Interviewer: The target is a STAS domain-containing protein from Rheinheimera, possibly just one domain of it: MSVQITPKADFLVVEFGHDLTIFTVRDCYEALKKLTSMTMEKVILDLSAVNDFDSSGVQLVLWVMQHHKDKNFTLTHSENPAVSRVFQLYSLDFTSDAAAI

The starting nanobody, numbered sequentially along its chain: EVQLVESGGGLVQPGGSLRLSCAASDYTYIIVGAGWYRQAPGKGREFVAAIDFTGSTNYADSVKGRFTISRDNSKNTVYLQMNSLRAEDTAVYYCAANLYNGEIRRYWGQGTQVTVSS

Modelled complex:
């Protein structure tokens, strides 16, 4: 399964599988629709099992957070190298942008 | 159109502290990454600090150990805690952020003045 949602006492854990890529994001998207019907406010996005991650995976994570603004998302294990390198591509321009102003 | 709104600037004595805030005006936007820049009178704009989506941070050498960048995703806000302020920290501070709303685009705030003076 590309993603698993596990209810805990007062929060949800969303565990992603090994691949969070263009080949799996549709399955993740369909499974994550369930969050609409879940009332818990706190959601942990667990990236510890992810081995393969691309720009489609980034878009899925951003999408789920944008579409469920009623929830408080926390990313865990995002320092996982497969994940952190891709997120850094979307954020690393800040040091190079000083001259462009 | 979404705007980045800075606040928290002002006048402070040397050795004092200030906390700057930067918030996206539209809740539907997600802050993917953000940073602070500053420009002193007669000087070019320089990098101060940045934080990425995972919370990883980077600092200019001149502020390392004194300034701390952080984010609160539930408030869609980025903060710059400035401690042990010095006269050379006097500048207009600008927030910049990559914001997501279907696509990722870079936005800049209008700036907030920080003045360190006895």
């Amino acid at each position: 399964m590309s993603v698993q949602i596990t209810p805990k006492a007062d929060f949800l854990v969303v565990e992603f599988g090994h691949d969070l890529t263009i080949f799996t994001v549709r399955d993740c998207y369909e499974a994550l629709k369930k969050l609409t019907s879940m009332t818990m406010e706190k959601v942990i996005l667990d990236l510890s099992a992810v081995n393969d991650f691309d720009s489609s995976g980034v878009q899925l994570v951003l999408w789920v957070m944008q579409h469920h603004k009623d929830k408080n998302f926390t990313l865990t294990h995002s320092e996982n190298p497969a994940v952190s390198r891709v997120f850094q591509l979307y954020s690393l321009d800040f040091t190079s942008d000083a001259a462009a102003i | 159109e979404v705007q980045l709104v800075e606040s928290g600037g002002g006048l402070v004595q040397p050795g004092g502290s200030l906390r700057l805030s930067c918030a996206a005006s539209d809740y539907t936007y997600i802050i993917v990454g953000a940073g602070w820049y500053r420009q002193a009178p007669g000087k070019g704009r320089e990098f101060v600090a940045a934080i990425d989506f995972t919370g990883s941070t980077n600092y200019a050498d001149s502020v390392k150990g004194r300034f701390t960048i952080s984010r609160d995703n539930s408030k869609n806000t980025v903060y710059l805690q400035m401690n042990s302020l010095r006269a050379e920290d006097t500048a207009v501070y600008y927030c910049a952020a990559n914001l997501y709303n279907g696509e990722i685009r870079r936005y800049w705030g209008q700036g907030t003045q920080v003045t360190v003076s006895s």

Designer: The structures are computed rather than measured, so every effect on binding is a prediction.

Interviewer: What do T28S in CDR1 and A96L in CDR3 do?

Designer: Predicted binding is essentially unchanged, so the starting design remains the baseline. Ser28 keeps the hydrogen bond to target Gln66, which uses the binder's backbone and needs no particular side chain. Position 96 trades target Phe94 for Leu92.

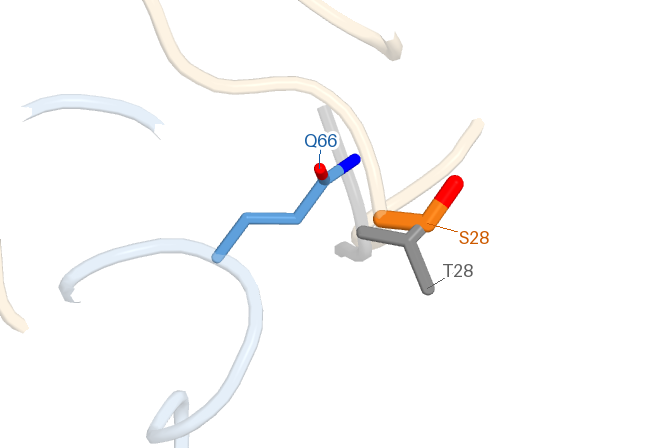
T28S beside target Gln66, with the old side chain gray, the new one orange and target residues blue. Dashes in these pictures mark polar contacts in a single prediction; the discussion ignores those that don't recur across predictions.

Interviewer: What about D52G in CDR2 with Y100D in CDR3?

Designer: The pair is predicted to bind far more weakly, with no reliable pose. Asp52 only grazes the target, whereas Tyr100 rests against target Leu62 and Gln66. Losing that ring may be the greater cost, but this step cannot separate them.

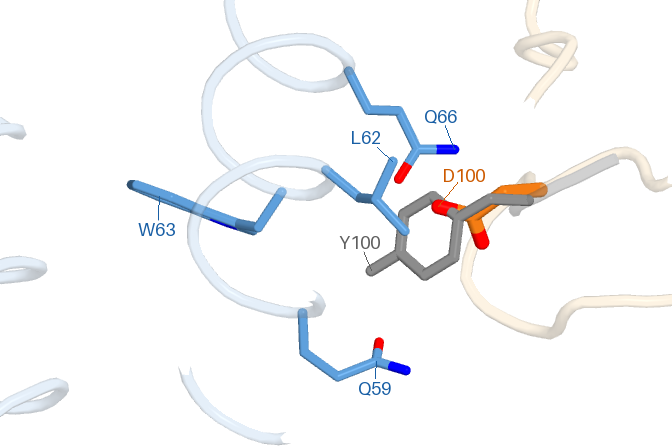
Y100D laid onto the earlier pose, near target Leu62 and Gln66.

Interviewer: And V32I in CDR1 with T54K in CDR2?

Designer: The predicted effect is negative, and the placement becomes uncertain. In the baseline, Val32 meets target Leu62 and Tyr90, and Thr54 meets target Ser78 and Phe87. Extra bulk at 32 or a charge beside Phe87 could be responsible.

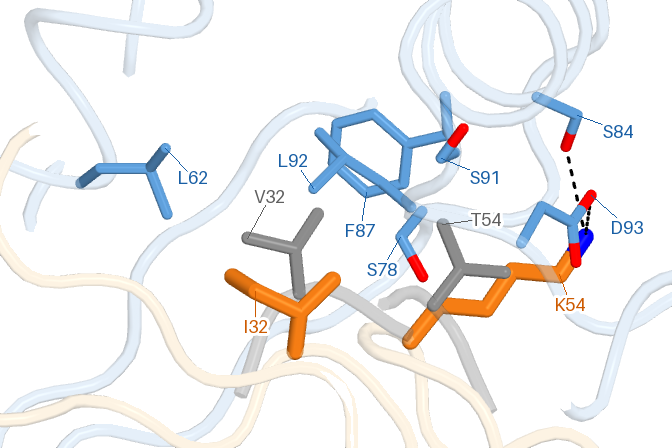
V32I and T54K with target Leu62, Ser78 and Phe87.

Interviewer: How do I104D and R106I in CDR3 fare?

Designer: Predicted binding is much weaker, without a dependable pose. Ile104 normally covers target Leu62 and Tyr90, a greasy surface ill suited to aspartate. Arg106 lies against target Phe94 and forms a salt bridge with target Asp97, which isoleucine cannot do. Either loss could matter.

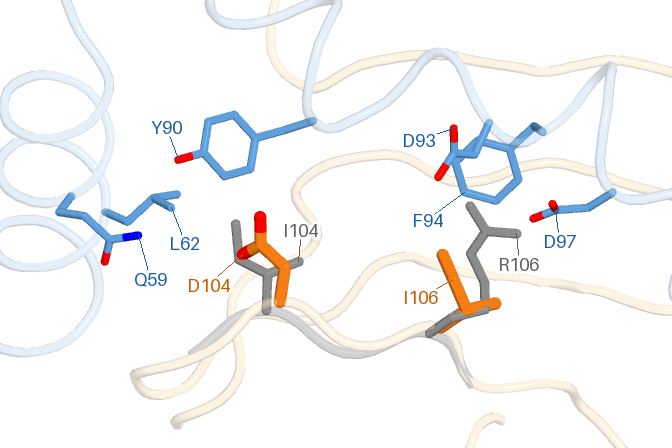
I104D and R106I laid onto the earlier pose, near target Leu62, Tyr90, Phe94 and Asp97.

Interviewer: What happens with F53N in CDR2?

Designer: It is predicted to bind more weakly, and no convincing pose emerges. Phe53 sits among the target's Val61, Leu62, Met65, Leu75 and Phe87. Asparagine would probably give up water there without finding polar partners.

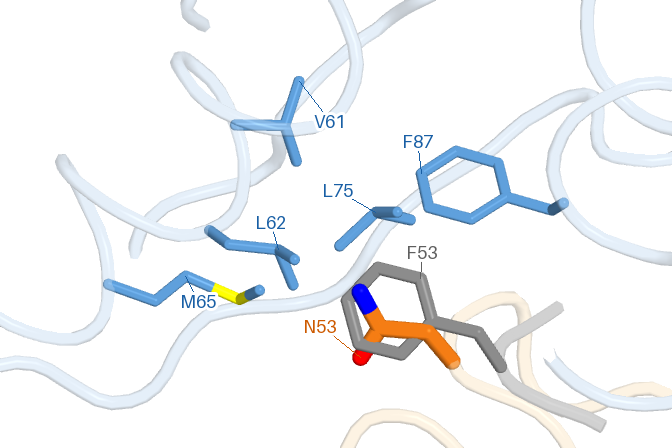
F53N with target Val61, Leu62, Met65, Leu75 and Phe87.

Interviewer: And N101H in CDR3?

Designer: The predicted effect is neutral, so the baseline stands. Histidine preserves asparagine's hydrogen bond to target Gln66 and adds packing against it, while binder Thr28 loses its own bond to that glutamine. These may cancel.

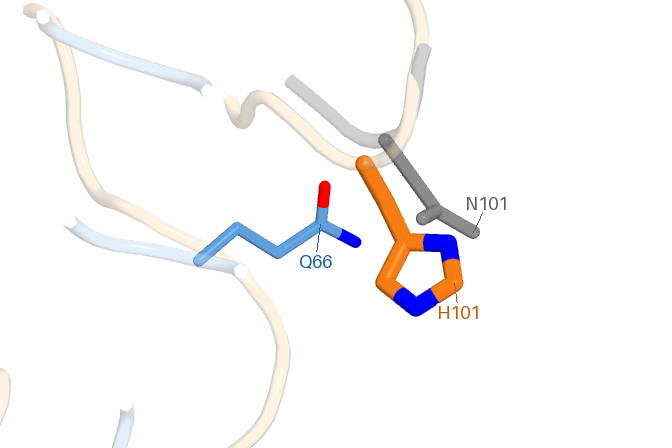
N101H beside target Gln66.

Interviewer: What does F53L do?

Designer: This variant is predicted to bind more tightly and becomes the baseline. Leucine keeps target Met65 and Leu75 but gives up the ring's other contacts, while binder Asn98 gains a hydrogen bond to the backbone of target Ser91. Perhaps a smaller, still hydrophobic side chain lets the loops settle better.

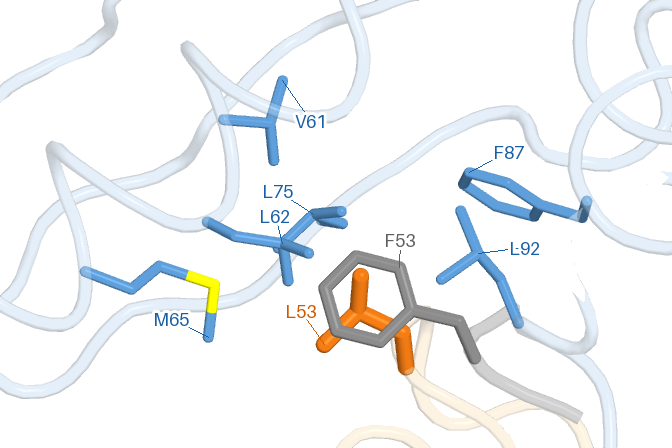
F53L with target Val61, Leu62, Met65, Leu75 and Phe87.

Interviewer: How about Y27W in CDR1 with G102L in CDR3?

Designer: Together they have a negative predicted effect. Trp27 retains the backbone hydrogen bond to target Lys69 but loses tyrosine's packing against it. Gly102 brushes target Gln59, and leucine finds no stable partner. The lost packing or glycine's lost flexibility might explain it.

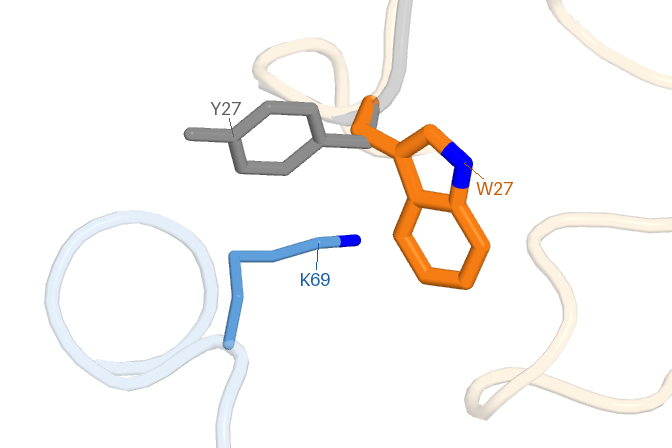
Y27W beside target Lys69.

Interviewer: What about I30V in CDR1 with L53K?

Designer: The nanobody is predicted to bind far more weakly and has no trustworthy pose. Ile30 lies against target Met65, Gln66 and Lys69, and valine trims it. Lysine would bring a charge to target Met65 and Leu75, which seems the likelier problem, though neither substitution is isolated.

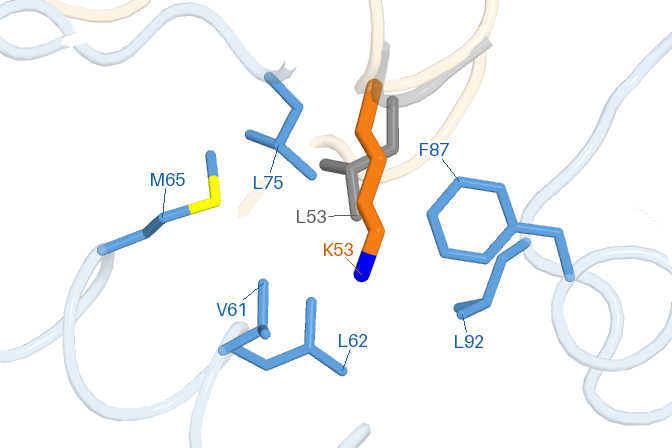
L53K laid onto the earlier pose, near target Met65, Leu75 and Phe87.

Interviewer: And Y100D by itself?

Designer: The predicted effect is strongly negative, again with no reliable pose. This substitution is therefore damaging without D52G. A short, charged aspartate presumably cannot replace the ring against target Leu62 and Gln66.

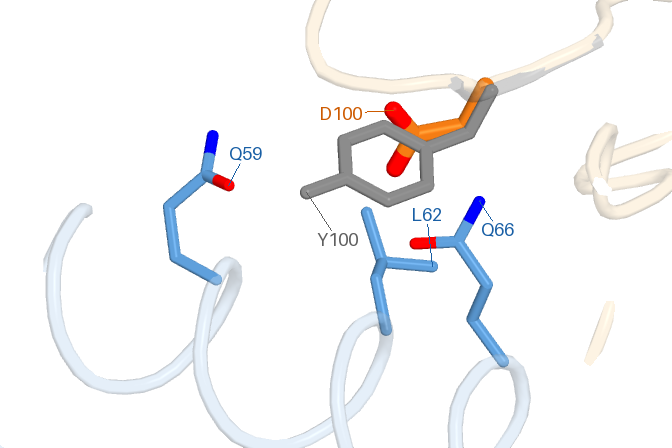
Y100D laid onto the earlier pose, near target Gln59, Leu62 and Gln66.

Interviewer: How does I30F fare?

Designer: It is predicted to bind more weakly. Phenylalanine keeps target Met65 and Gln66 but loses Lys69. Farther away, the binder's framework Tyr37 stops packing against target Phe94 and Asp97, and bonds to the backbone of target Ala98. The larger ring may shift the whole interface.

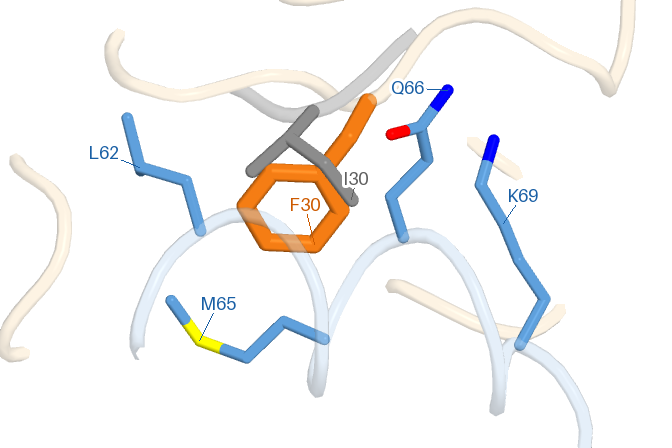
I30F with target Met65, Gln66 and Lys69.

Interviewer: What about G33T in CDR1 with L53F?

Designer: The predicted effect is negative. Where glycine only skims target Phe94, threonine packs against it and hydrogen-bonds to target Ser91 and the Tyr90 backbone. Phe53 regains its broad contacts, but binder Asn98 loses its bond to Ser91. Undoing F53L could account for the decline, leaving threonine's own effect unclear.

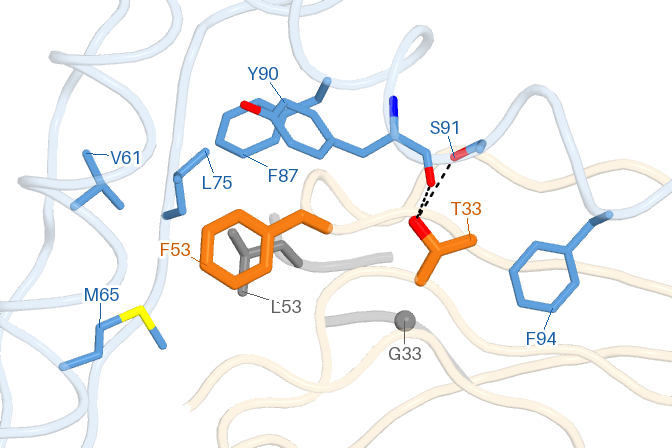
G33T and L53F with target Met65, Leu75, Phe87, Tyr90, Ser91 and Phe94.

Interviewer: And Y100M?

Designer: Predicted binding is far weaker, with the pose unresolved. Methionine is hydrophobic, yet like aspartate it fails to replace tyrosine against target Leu62 and Gln66. That suggests the ring's shape or its hydroxyl matters.

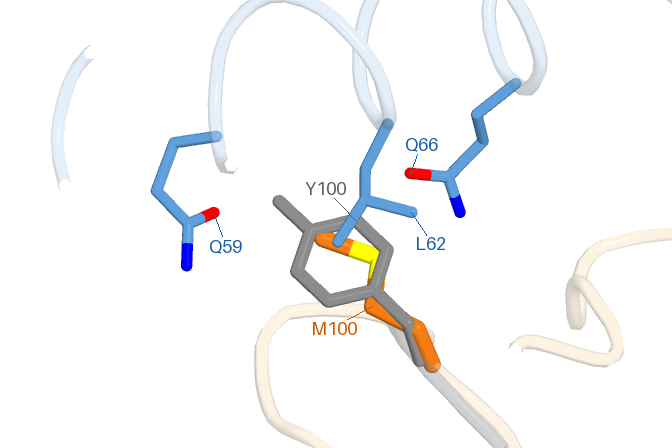
Y100M with target Gln59, Leu62 and Gln66.

Interviewer: What do Y27S and V32L, both in CDR1, do?

Designer: They are predicted to bind much more weakly, with no credible placement. Serine removes the ring lying against target Lys69, and leucine may crowd target Leu62, where valine fits. Either could be at fault.

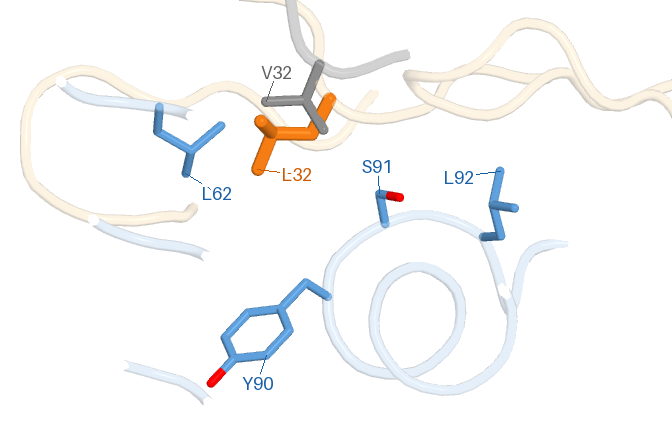
V32L with target Leu62 and Tyr90.

Interviewer: How about G33A with A50V in CDR2?

Designer: The predicted effect is positive, and both enter the baseline. Ala33 gains contact with target Ser91, while Val50 keeps alanine's contact with target Phe94. Binder Tyr37, Asn98 and Arg106 all make new polar contacts with target Asp93, although Tyr37 leaves target Asp97 and Asn98 releases Ser91. The added bulk may fill small gaps, but neither substitution can take the credit alone.

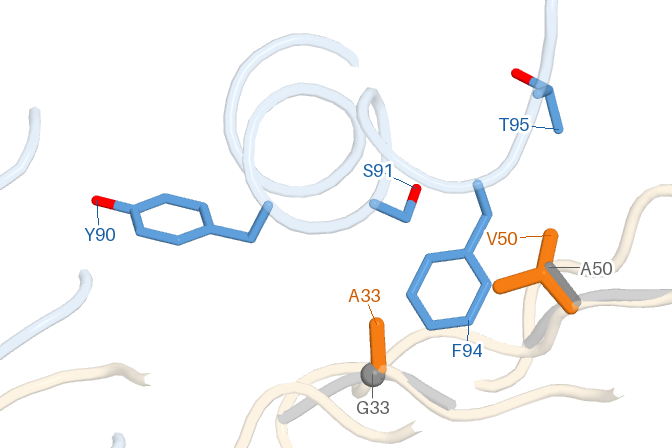
G33A and A50V near target Ser91 and Phe94, with the old binder laid onto the new pose.

Interviewer: And T54V with S56G, both in CDR2?

Designer: The pair is predicted to bind more tightly and is carried forward. Val54 keeps threonine's contacts in the current baseline, target His77 and Phe87, and adds target Leu75 and a backbone hydrogen bond to His77. Binder Asp52 now rests against Phe87 too. Swapping a hydroxyl for a methyl plausibly suits this hydrophobic patch. Position 56 has no lasting contact either way, though glycine might help the loop turn.

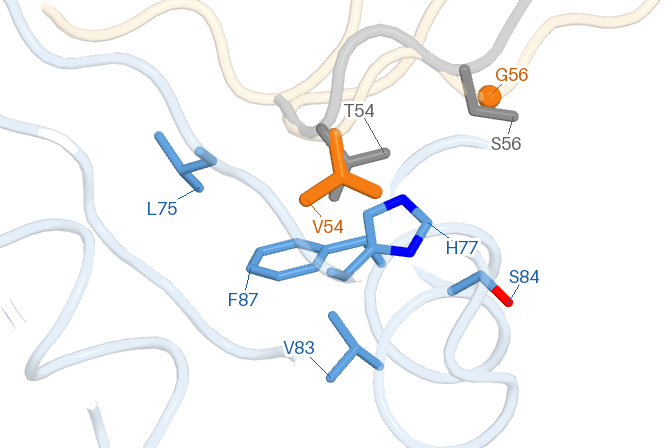
T54V and S56G with target Leu75, His77 and Phe87.

Interviewer: Which design comes out best overall?

Designer: The one carrying G33A, A50V, F53L, T54V and S56G. It is predicted to bind far more tightly than the start, with a confidently modeled interface: EVQLVESGGGLVQPGGSLRLSCAASDYTYIIVAAGWYRQAPGKGREFVAVIDLVGGTNYADSVKGRFTISRDNSKNTVYLQMNSLRAEDTAVYYCAANLYNGEIRRYWGQGTQVTVSS

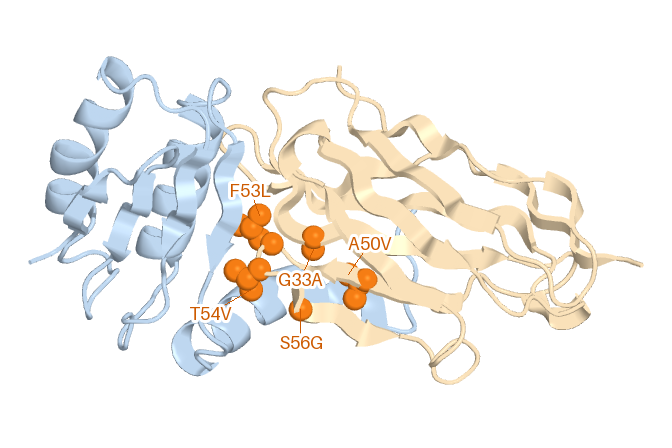
The final complex, with the target pale blue, the binder pale orange and side chains that differ from the start as orange spheres.

Interviewer: What does this target want from a binder?

Designer: The predictions favor compact hydrophobic side chains against the target's Met65, Leu75 and Phe87: leucine at binder position 53 and, on paired evidence, valine at 54. They favor Tyr100 against target Leu62 and Gln66, and Ile30 against target Met65 and Lys69. Binder Tyr37, Phe47 and Val50 surround target Phe94, with Ala33 nearby, while binder Asn98 and Arg106 supply polar partners for target Asp93. Binder position 101 accepts asparagine or histidine as a hydrogen-bond partner for target Gln66.

They disfavor asparagine at binder position 53, aspartate or methionine at 100, and phenylalanine at 30. Paired substitutions also caution against replacing Tyr27, enlarging Val32, or putting charges at 53, 54 or 104. Fit appears to matter more than simply adding contacts.